The binder covers a surface of 6,7-dimethyl-8-ribityllumazine synthase from an Actinomycetota bacterium where helices meet a loop, placing acidic side chains beside hydrophobic ones and exposed backbone.

Target sequence: MHGPNDGLSNVKVDGSGMRFGILCATFNFDIVDALRIGAVQGFTNHGVAAKDIHTIWVPGAFELPVAALALAKSGKVDAVVALGAVIRGDTPHFEYVSGEAASGLQQAALQSGIHVAFGVLTVNTLQQALDRCGTEGNKGEEAAIGAIMTVQALKEIAAL

Starting sequence of the 64-residue minibinder: MLTPEEIYEEVYEKFKKHGLKPKIKERLEHRKKRLESLKDPKEKEQLAEFIKLFFESELKKLQQ

Here is the predicted structure of the unmutated complex.
């Protein structure tokens, strides 16, 4: 997000008491594992207890929507972070896999009323994926922080 | 030809020269444990290549 001296933001990211699921697609395992590590760090650096983070692996990005819906409807989490990596050239159906995963994850969120954060990399090159799963600028970390913020916003809405 | 384990050690030594920051050290240790857990030599070789590419990319960021 912004640095500590933005001066325009007073939003505190506080995940205390929240519960999350992290869904990981096994395809491109080591990239997705790097995203997972980032997501866990995003959660634990913002007050989420390790016991309240549930990690589940599925074969590929196609399986993320059904797993996300099941977890979102389980009553066990306040939000889901879905992680995957789709690199052009690794699959003959790049556009289809990318689009169907994104659409299905949004539908899982709308059907359940539980946020599903999108952390699926859709990139043209391996280097682009590496740039997004390192120690800085990690898209898994960003998705986790965004999930905390979204849960905060939904709680605020519910309290109106 | 370096073994997967020797590739890991070469990467580790490069980072050691730049000072092992906590995030990098944690990532290196995680990948070492994964390398030790794999039984299939082809999977070990693939992981070693990932380790080289991932951490060389990280190292370039530190040198900028």
């Amino acid at each position: 997000m912004h640095g500590p001296n933005d001066g325009l933001s007073n939003v505190k990211v506080d995940g205390s008491g929240m519960r999350f699921g992290i869904l990981c697609a096994t395809f491109n395992f080591d990239i997705v594992d790097a995203l997972r590590i980032g997501a866990v760090q995003g959660f634990t650096n913002h007050g989420v207890a390790a016991k309240d983070i549930h990690t589940i692996w599925v074969p590929g990005a196609f399986e993320l929507p059904v797993a996300a819906l099941a977890l979102a409807k389980s009553g066990k989490v306040d939000a889901v972070v879905a992680l995957g990596a789709v690199i052009r050239g690794d699959t003959p159906h790049f556009e289809y896999v990318s689009g169907e995963a994104a659409s299905g994850l949004q539908q899982a969120a709308l059907q359940s009323g539980i946020h599903v954060a999108f952390g699926v990399l859709t990139v043209n090159t391996l280097q682009q994926a590496l740039d997004r799963c390192g120690t800085e600028g990690n898209k898994g970390e960003e998705a986790a922080i965004g999930a905390i913020m979204t849960v905060q916003a939904l709680k605020e809405i519910a309290a109106l | 030809m370096l073994t997967p384990e020797e590739i890991y050690e070469e990467v580790y030594e490069k980072f050691k020269k730049h000072g092992l920051k906590p995030k990098i050290k944690e990532r290196l240790e995680h990948r070492k444990k994964r390398l030790e857990s794999l039984k299939d030599p082809k999977e070990k070789e693939q992981l070693a290549e990932f380790i080289k590419l991932f951490f060389e990319s990280e190292l370039k960021k530190l040198q900028q």

The binder's second helix lies along the target from Phe29 to Gln41 and reaches the Cys133 to Thr135 loop. Its third helix meets that loop and target Asp30, Ile31, Gln127 and Leu130. All structures are computed, and each effect comes from comparing predicted interfaces, not from measurement. Each design is made from the best one so far, the template. Replaced residues are always the binder's, and their contact partners the target's.

The first design changes histidine 18 to valine, lysine 25 to arginine, glutamate 26 to aspartate and leucine 53 to alanine. Glu26 hydrogen-bonds to target Gln41, Leu53 grazes Leu126 and Leu130, and the others make no lasting contact. The predicted outcome for engagement of the target is an improvement. The shorter Asp26 loses the hydrogen bond, and Ala53 grazes only Leu130, so the contacts do not explain the gain. All four replacements enter the template.

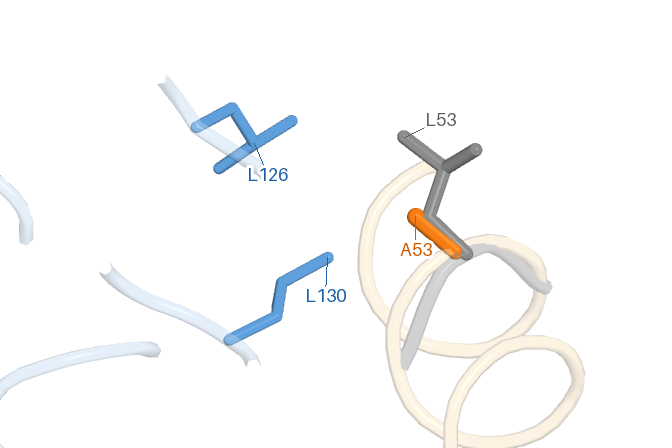
Leucine 53 to alanine near target Leu126 and Leu130, with the old side chain gray, the new one orange and target residues blue. Dashes in these pictures mark polar contacts in a single prediction; the text goes by what most predictions agree on, which may be fewer bonds.

The next design changes glutamine 46 to glutamate and serine 57 to threonine. Only Ser57 holds the target, through a hydrogen bond to Gln127. Carrying both replacements, the binder is improved in predicted binding. Thr57 keeps the bond and rests against Leu130, plausibly through its added methyl group. Binder Phe50 also reaches Leu130, and binder Lys61 bonds to the Asp131 backbone. Both replacements are carried forward, their separate effects unknown.

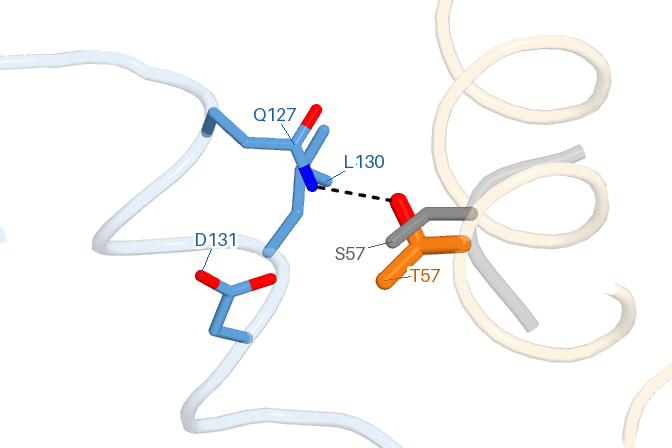
Serine 57 to threonine, with target Gln127, Leu130 and Asp131.

Leucine 2 to lysine, valine 18 to histidine, isoleucine 24 to serine and phenylalanine 54 to tyrosine are evaluated together. Of these residues, Ile24 brushes target Thr135 and Phe54 lies against Leu130, Cys133 and Gly134. This binder is predicted to bind more weakly than the template. Ser24 loses contact, while Tyr54 adds Ala34 and a hydrogen bond to the Cys133 backbone. Binder Arg27 loses its own bond there, suggesting competition for that backbone.

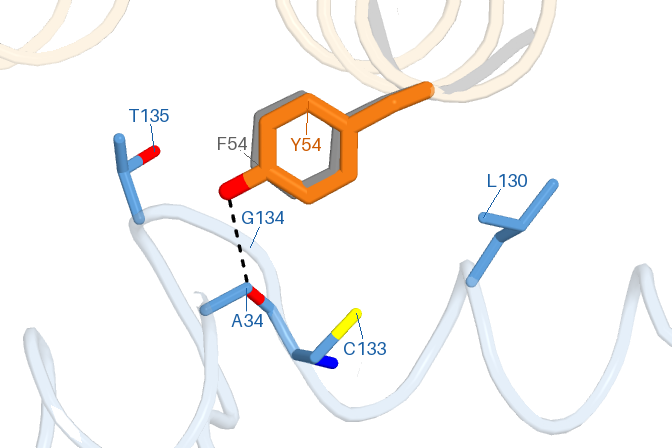
Phenylalanine 54 to tyrosine, with target Ala34, Leu130, Cys133 and Gly134.

Valine 11 to serine and lysine 16 to glutamate alter first-helix residues that have no steady hold on the target. This variant's affinity is estimated to be far lower than the template's. Neither new residue engages the target, leaving the loss unexplained by contacts. The binder's own fold may suffer, or added negative charge may be unwelcome near an acidic surface.

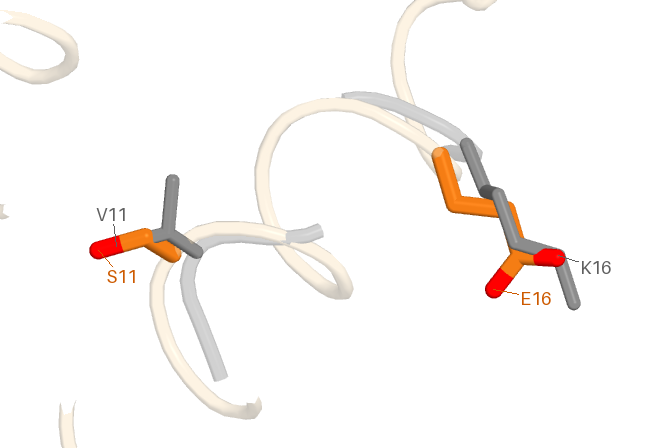
Valine 11 to serine and lysine 16 to glutamate, with no target residue near enough to draw.

Consider arginine 27 to leucine, histidine 30 to lysine, alanine 53 to tyrosine and lysine 61 to histidine. Arg27 bonds to the target backbone at Cys133 and Gly134, His30 bonds to Asp33, and both lean on Ile37. Ala53 grazes Leu130, and Lys61 bonds to the backbone at Asp131 and Glu136. The combination greatly worsens modelled binding. All four new side chains make only glancing contact, and the lost hydrogen bonds are a likely cause.

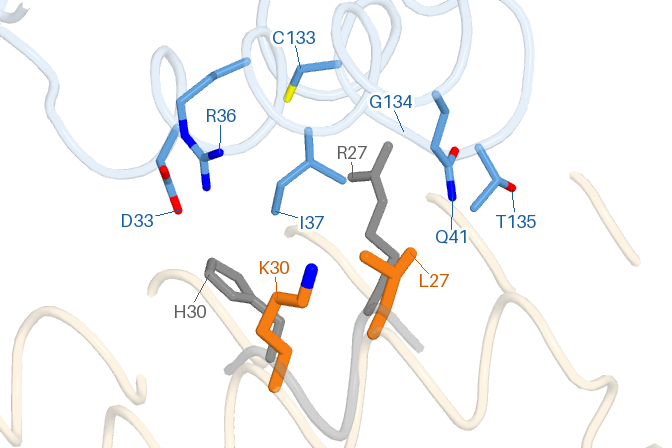
Arginine 27 to leucine and histidine 30 to lysine, with target Asp33, Ile37, Cys133 and Gly134.

Alanine 53 to lysine is paired with glutamate 58 to glutamine. Ala53 lightly touches target Leu130, while Glu58 lies against Gly134 and Thr135 and bonds to the threonine's backbone and side chain. The predicted consequence is that binding worsens sharply. Lys53 remains peripheral, and Gln58 keeps the backbone bond but loses the side-chain bond. Binder Arg27 and Lys61 release Cys133 and Glu136, respectively. A carboxylate, which accepts hydrogen bonds on both oxygens, may grip this loop better than an amide.

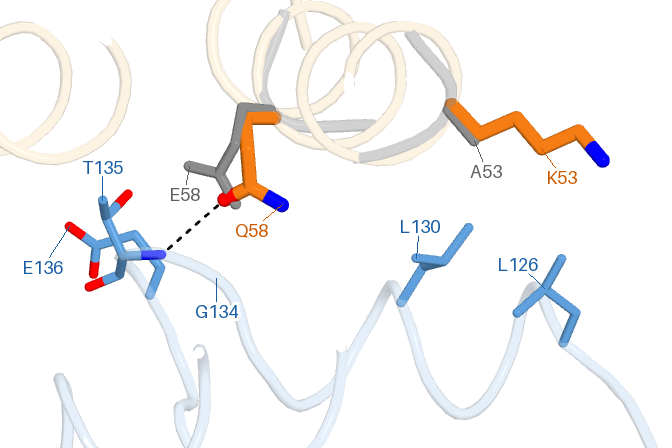
Glutamate 58 to glutamine and alanine 53 to lysine, with target Leu126, Leu130, Gly134 and Thr135.

Glutamate 58 to glutamine recurs with arginine 34 to lysine. Glu58 holds target Thr135, while Arg34 rests on Phe29 and forms a salt bridge with Asp30. The computed outcome for engagement is a large loss. Lys34 keeps the salt bridge but leaves Phe29, Gln58 again misses the Thr135 side chain, and binder Arg27 loses its backbone bonds. Suspicion falls on the shared glutamine, although it is not tested alone.

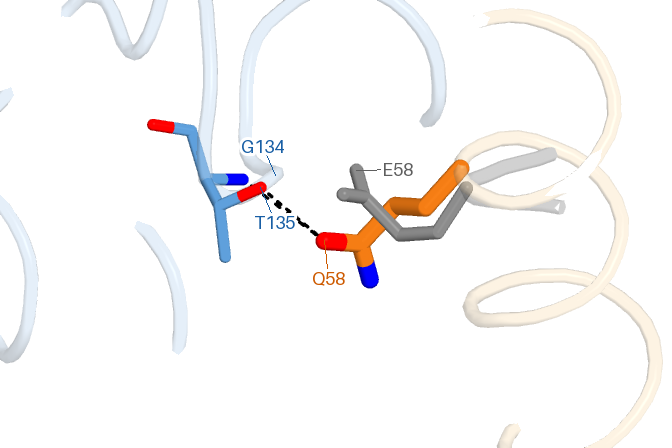
Glutamate 58 to glutamine, with target Gly134 and Thr135.

Another design changes arginine 27 to serine, histidine 30 to phenylalanine, phenylalanine 50 to glutamate and alanine 53 to leucine. Between them, Arg27 and His30 engage target Asp33, Ile37 and the loop backbone. Phe50 covers Asp30, Ile31 and Leu130, which Ala53 also brushes. With these replacements, the binder is severely impaired in predicted binding. No reliable placement emerges, so new contacts cannot be assigned. Removing hydrogen-bond donors and placing a carboxylate beside target Asp30 could both contribute.

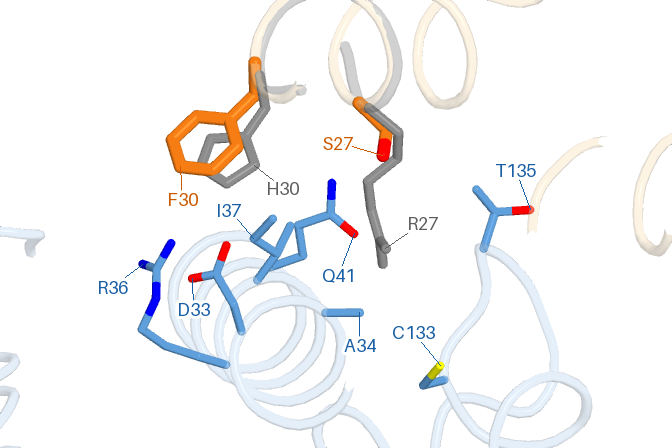
Histidine 30 to phenylalanine and arginine 27 to serine, laid onto the template's pose near target Asp33, Ile37 and Cys133.

Arginine 31 to alanine is evaluated with phenylalanine 54 to leucine. Arg31 forms salt bridges with target Asp30 and Asp33 and bonds to the Asp30 backbone, while Phe54 covers Leu130, Cys133 and Gly134. This binder is expected to bind more weakly than the template. Ala31 makes no lasting contact, Leu54 misses Gly134, and binder Thr57 leaves Leu130. A flat ring may fit against glycine better than a branched side chain, though either replacement could be responsible.

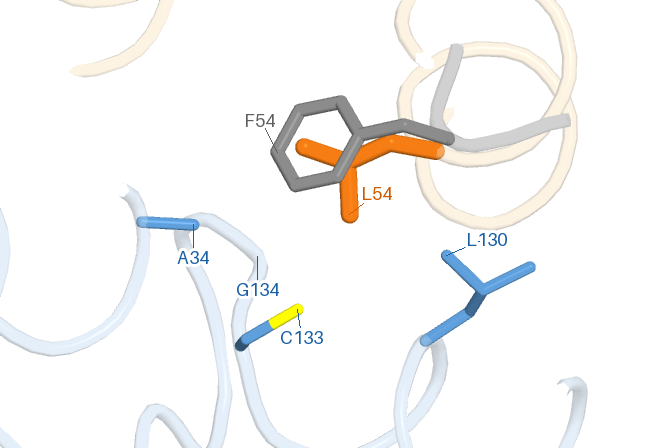
Phenylalanine 54 to leucine, with target Ala34, Leu130, Cys133 and Gly134.

Lysine 23 to glutamate and glutamate 58 to arginine reverse the charges of residues that both touch target Thr135. The variant's affinity is estimated to be far below the template's. Its position on the target is uncertain. Arginine cannot stand in for glutamate as a hydrogen-bond acceptor, and Glu23 may be repelled by nearby target acids.

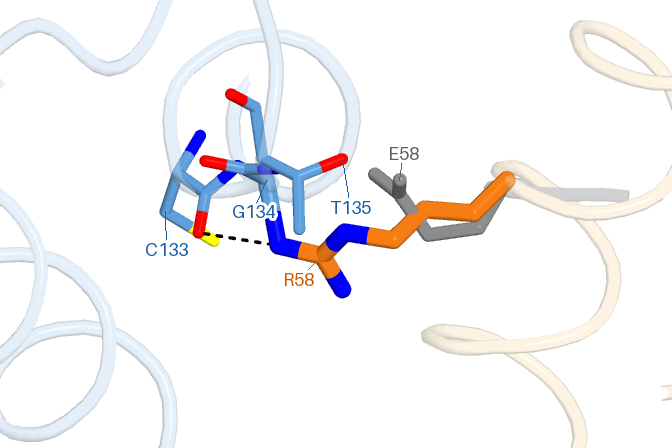
Glutamate 58 to arginine, with target Cys133, Gly134 and Thr135.

Consider next isoleucine 24 to leucine and phenylalanine 54 to tryptophan. Ile24 skims target Thr135, and Phe54 sits against Leu130, Cys133 and Gly134. The pair markedly worsens predicted binding. Leu24 still skims Thr135, but Trp54 only grazes Leu130 and Gly134. Binder Arg27 loses its bond to Cys133, and binder Arg31 its bonds to Asp30. The larger ring probably fits poorly and disturbs its neighbours.

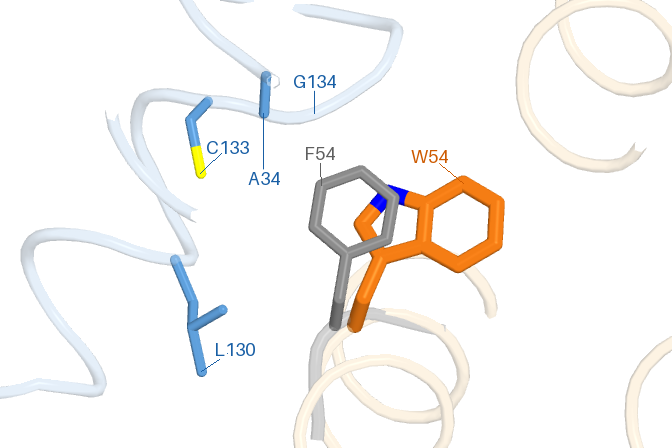
Phenylalanine 54 to tryptophan, with target Ala34, Leu130, Cys133 and Gly134.

Phenylalanine 50 to glycine and phenylalanine 54 to tyrosine alter the rings that together cover target Asp30, Ile31, Leu130, Cys133 and Gly134. The computed consequence is that binding worsens greatly. The complex has no dependable arrangement from which to read contacts. Glycine removes a broad hydrophobic surface and tends to destabilize helices, which may compound any cost of the tyrosine.

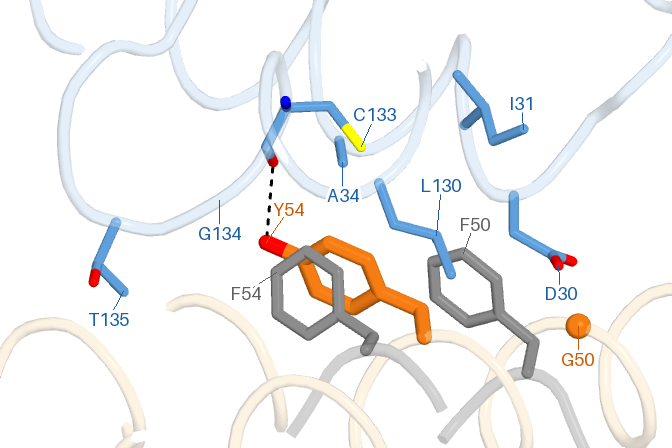
Phenylalanine 54 to tyrosine and phenylalanine 50 to glycine, with target Asp30, Ile31, Leu130 and Cys133.

Arginine 31 to tyrosine comes with glutamate 46 to glutamine. Arg31 pairs with target Asp30 and Asp33, whereas Glu46 has no steady partner. The predicted outcome for engagement is an improvement. Tyr31 merely brushes target Ala34, and Gln46 brushes Asp30. Binder Arg34 now also pairs with Asp33, and binder Lys23 with Glu136 and Glu141, although Arg27 loses its bond to Gly134. These salt bridges may compensate for those of Arg31, and removing a negative charge near Asp30 may help. This design becomes the template.

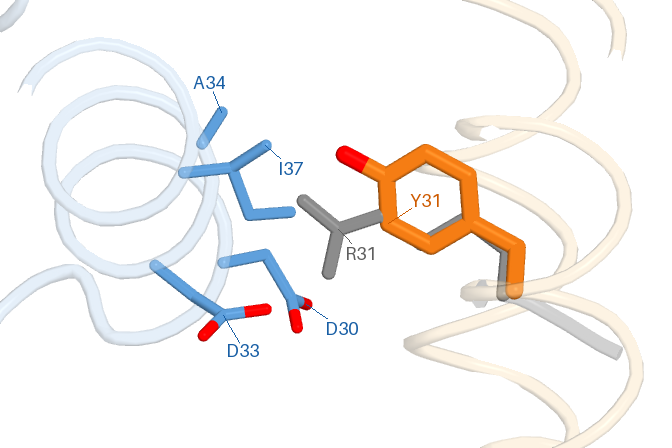
Arginine 31 to tyrosine, with target Asp30, Asp33, Ala34 and Ile37.

The following design changes isoleucine 24 to asparagine and histidine 30 to lysine. Ile24 grazes target Thr135, while His30 bonds to Asp33 and leans on Ile37. Carrying this pair, the binder is heavily impaired in modelled binding. Asn24 gains a hydrogen bond to Thr135, and Lys30 keeps Ile37 but misses Asp33 despite its positive charge. Histidine's geometry seems to matter more than charge here, though the asparagine may also carry a cost.

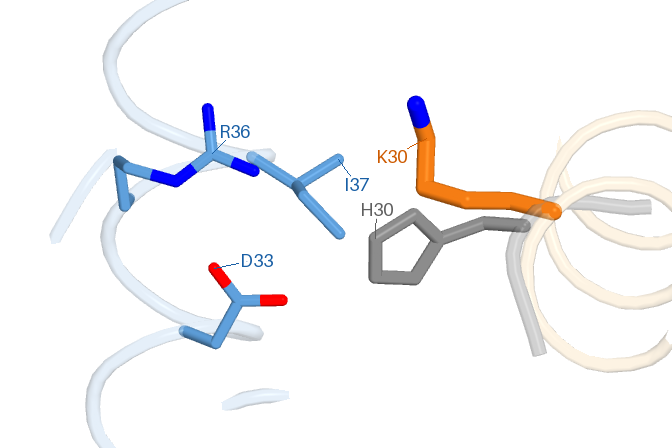
Histidine 30 to lysine, with target Asp33, Arg36 and Ile37.

Leucine 47 to aspartate, phenylalanine 50 to tryptophan, alanine 53 to isoleucine and glutamate 58 to leucine are evaluated together. Leu47 grazes target Asp30 and Ala53 grazes Leu130, while Phe50 covers both along with Ile31, and Glu58 holds Gly134 and Thr135. This binder is predicted to bind far more weakly than the template. It cannot be placed with confidence. Plausible causes include a new acid beside Asp30, extra bulk at position 50 and leucine's lack of a hydrogen-bonding side chain.

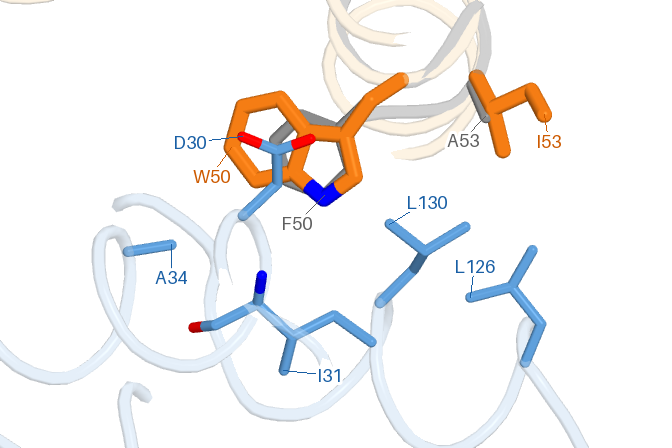
Phenylalanine 50 to tryptophan and alanine 53 to isoleucine, laid onto the template's pose near target Asp30, Ile31 and Leu130.

A further design changes phenylalanine 15 to leucine, valine 18 to glutamate, glutamate 49 to aspartate and threonine 57 to asparagine. Only Thr57 steadily touches the target, at Gln127 and Leu130. The variant's affinity is estimated to be close to that of the template, which is retained. Asn57 keeps the Gln127 bond and trades contact with Leu130 for a bond to Asp131, while binder Lys61 releases Glu136. The gains and losses may cancel.

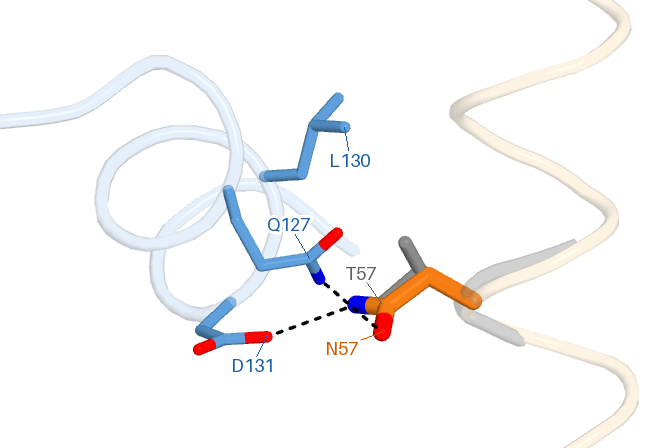
Threonine 57 to asparagine, with target Gln127, Leu130 and Asp131.

Consider glutamine 46 to methionine, phenylalanine 50 to tryptophan, alanine 53 to serine and phenylalanine 54 to valine. Gln46 and Ala53 skim target Asp30 and Leu130, respectively. Phe50 covers those residues and Ile31, and Phe54 covers Cys133 and Gly134. The set greatly worsens computed binding. Met46 loses contact, Ser53 stays marginal and Trp50 extends to Cys133, but Val54 only grazes Leu130. Binder Lys23 also loses bonds to Thr135 and Glu136. A larger ring at position 50 apparently cannot make up for the missing one at 54.

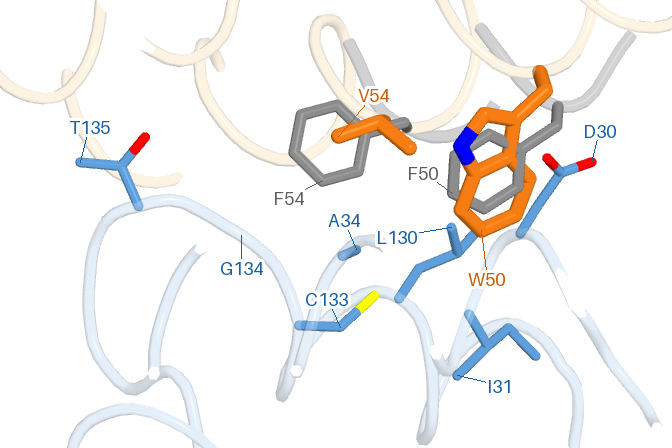
Phenylalanine 50 to tryptophan and phenylalanine 54 to valine, with target Asp30, Ile31, Leu130, Cys133 and Gly134.

Arginine 27 to tyrosine is combined with threonine 57 to tryptophan. Arg27 engages target Ile37 and the Cys133 backbone, and Thr57 engages Gln127 and Leu130. The predicted consequence is that binding worsens. Tyr27 bonds to target Asn138 and the Ala34 and Gly38 backbone, while Trp57 lies on Leu130 and bonds to Asp131. These additions may not repay the lost bonds to Cys133 and Gln127, or the release of Glu136 by binder Lys23 and Lys61.

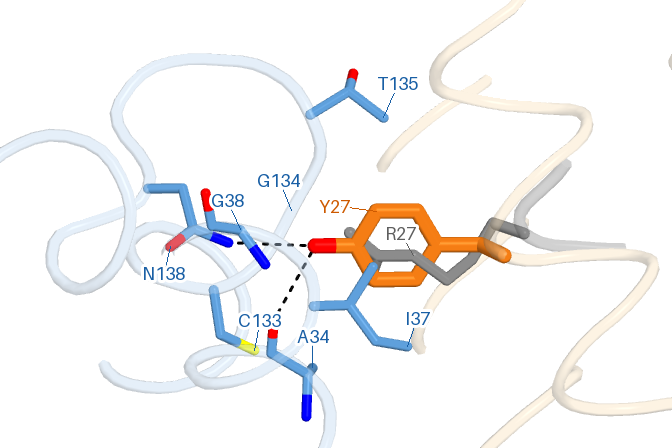
Arginine 27 to tyrosine, with target Ala34, Ile37, Gly38, Cys133 and Asn138.

The best design overall is the template that introduces Tyr31 and restores Gln46. It also carries Val18, Arg25, Asp26, Ala53 and Thr57. Its interface is modelled with confidence, and it is predicted to bind far better than the starting design.

Final sequence: MLTPEEIYEEVYEKFKKVGLKPKIRDRLEHYKKRLESLKDPKEKEQLAEFIKAFFETELKKLQQ

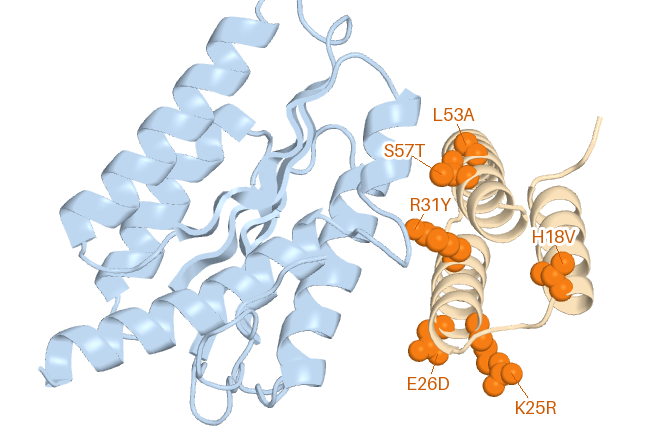
The whole final complex, with the target pale blue, the binder pale orange and side chains that differ from the start as orange spheres.

The predictions favor a binder with an aromatic centre ringed by well-placed polar groups, although no replacement is tested alone. Phenylalanine suits position 50, over target Asp30, Ile31 and Leu130, and position 54, over Cys133 and Gly134. The target loop is best served by binder Glu58 accepting hydrogen bonds from Thr135, with Arg27 and Lys61 donating to the backbone. Binder His30 engages target Asp33 and Ile37, binder Arg34 pairs with Asp30 and Asp33, and binder Lys23 pairs with Glu136 and Glu141. Position 57 favors a compact polar side chain, threonine or asparagine, that reaches Gln127. Position 31 can do without its salt bridges when it is tyrosine alongside Gln46.

The predictions disfavor shrinking, enlarging or hydroxylating the central phenylalanines, removing the carboxylate at 58, replacing Arg27, and treating lysine as interchangeable with His30 or Arg34. They also give no support to assuming that replacements away from the interface are harmless, or that new hydrogen bonds repay the loss of established ones.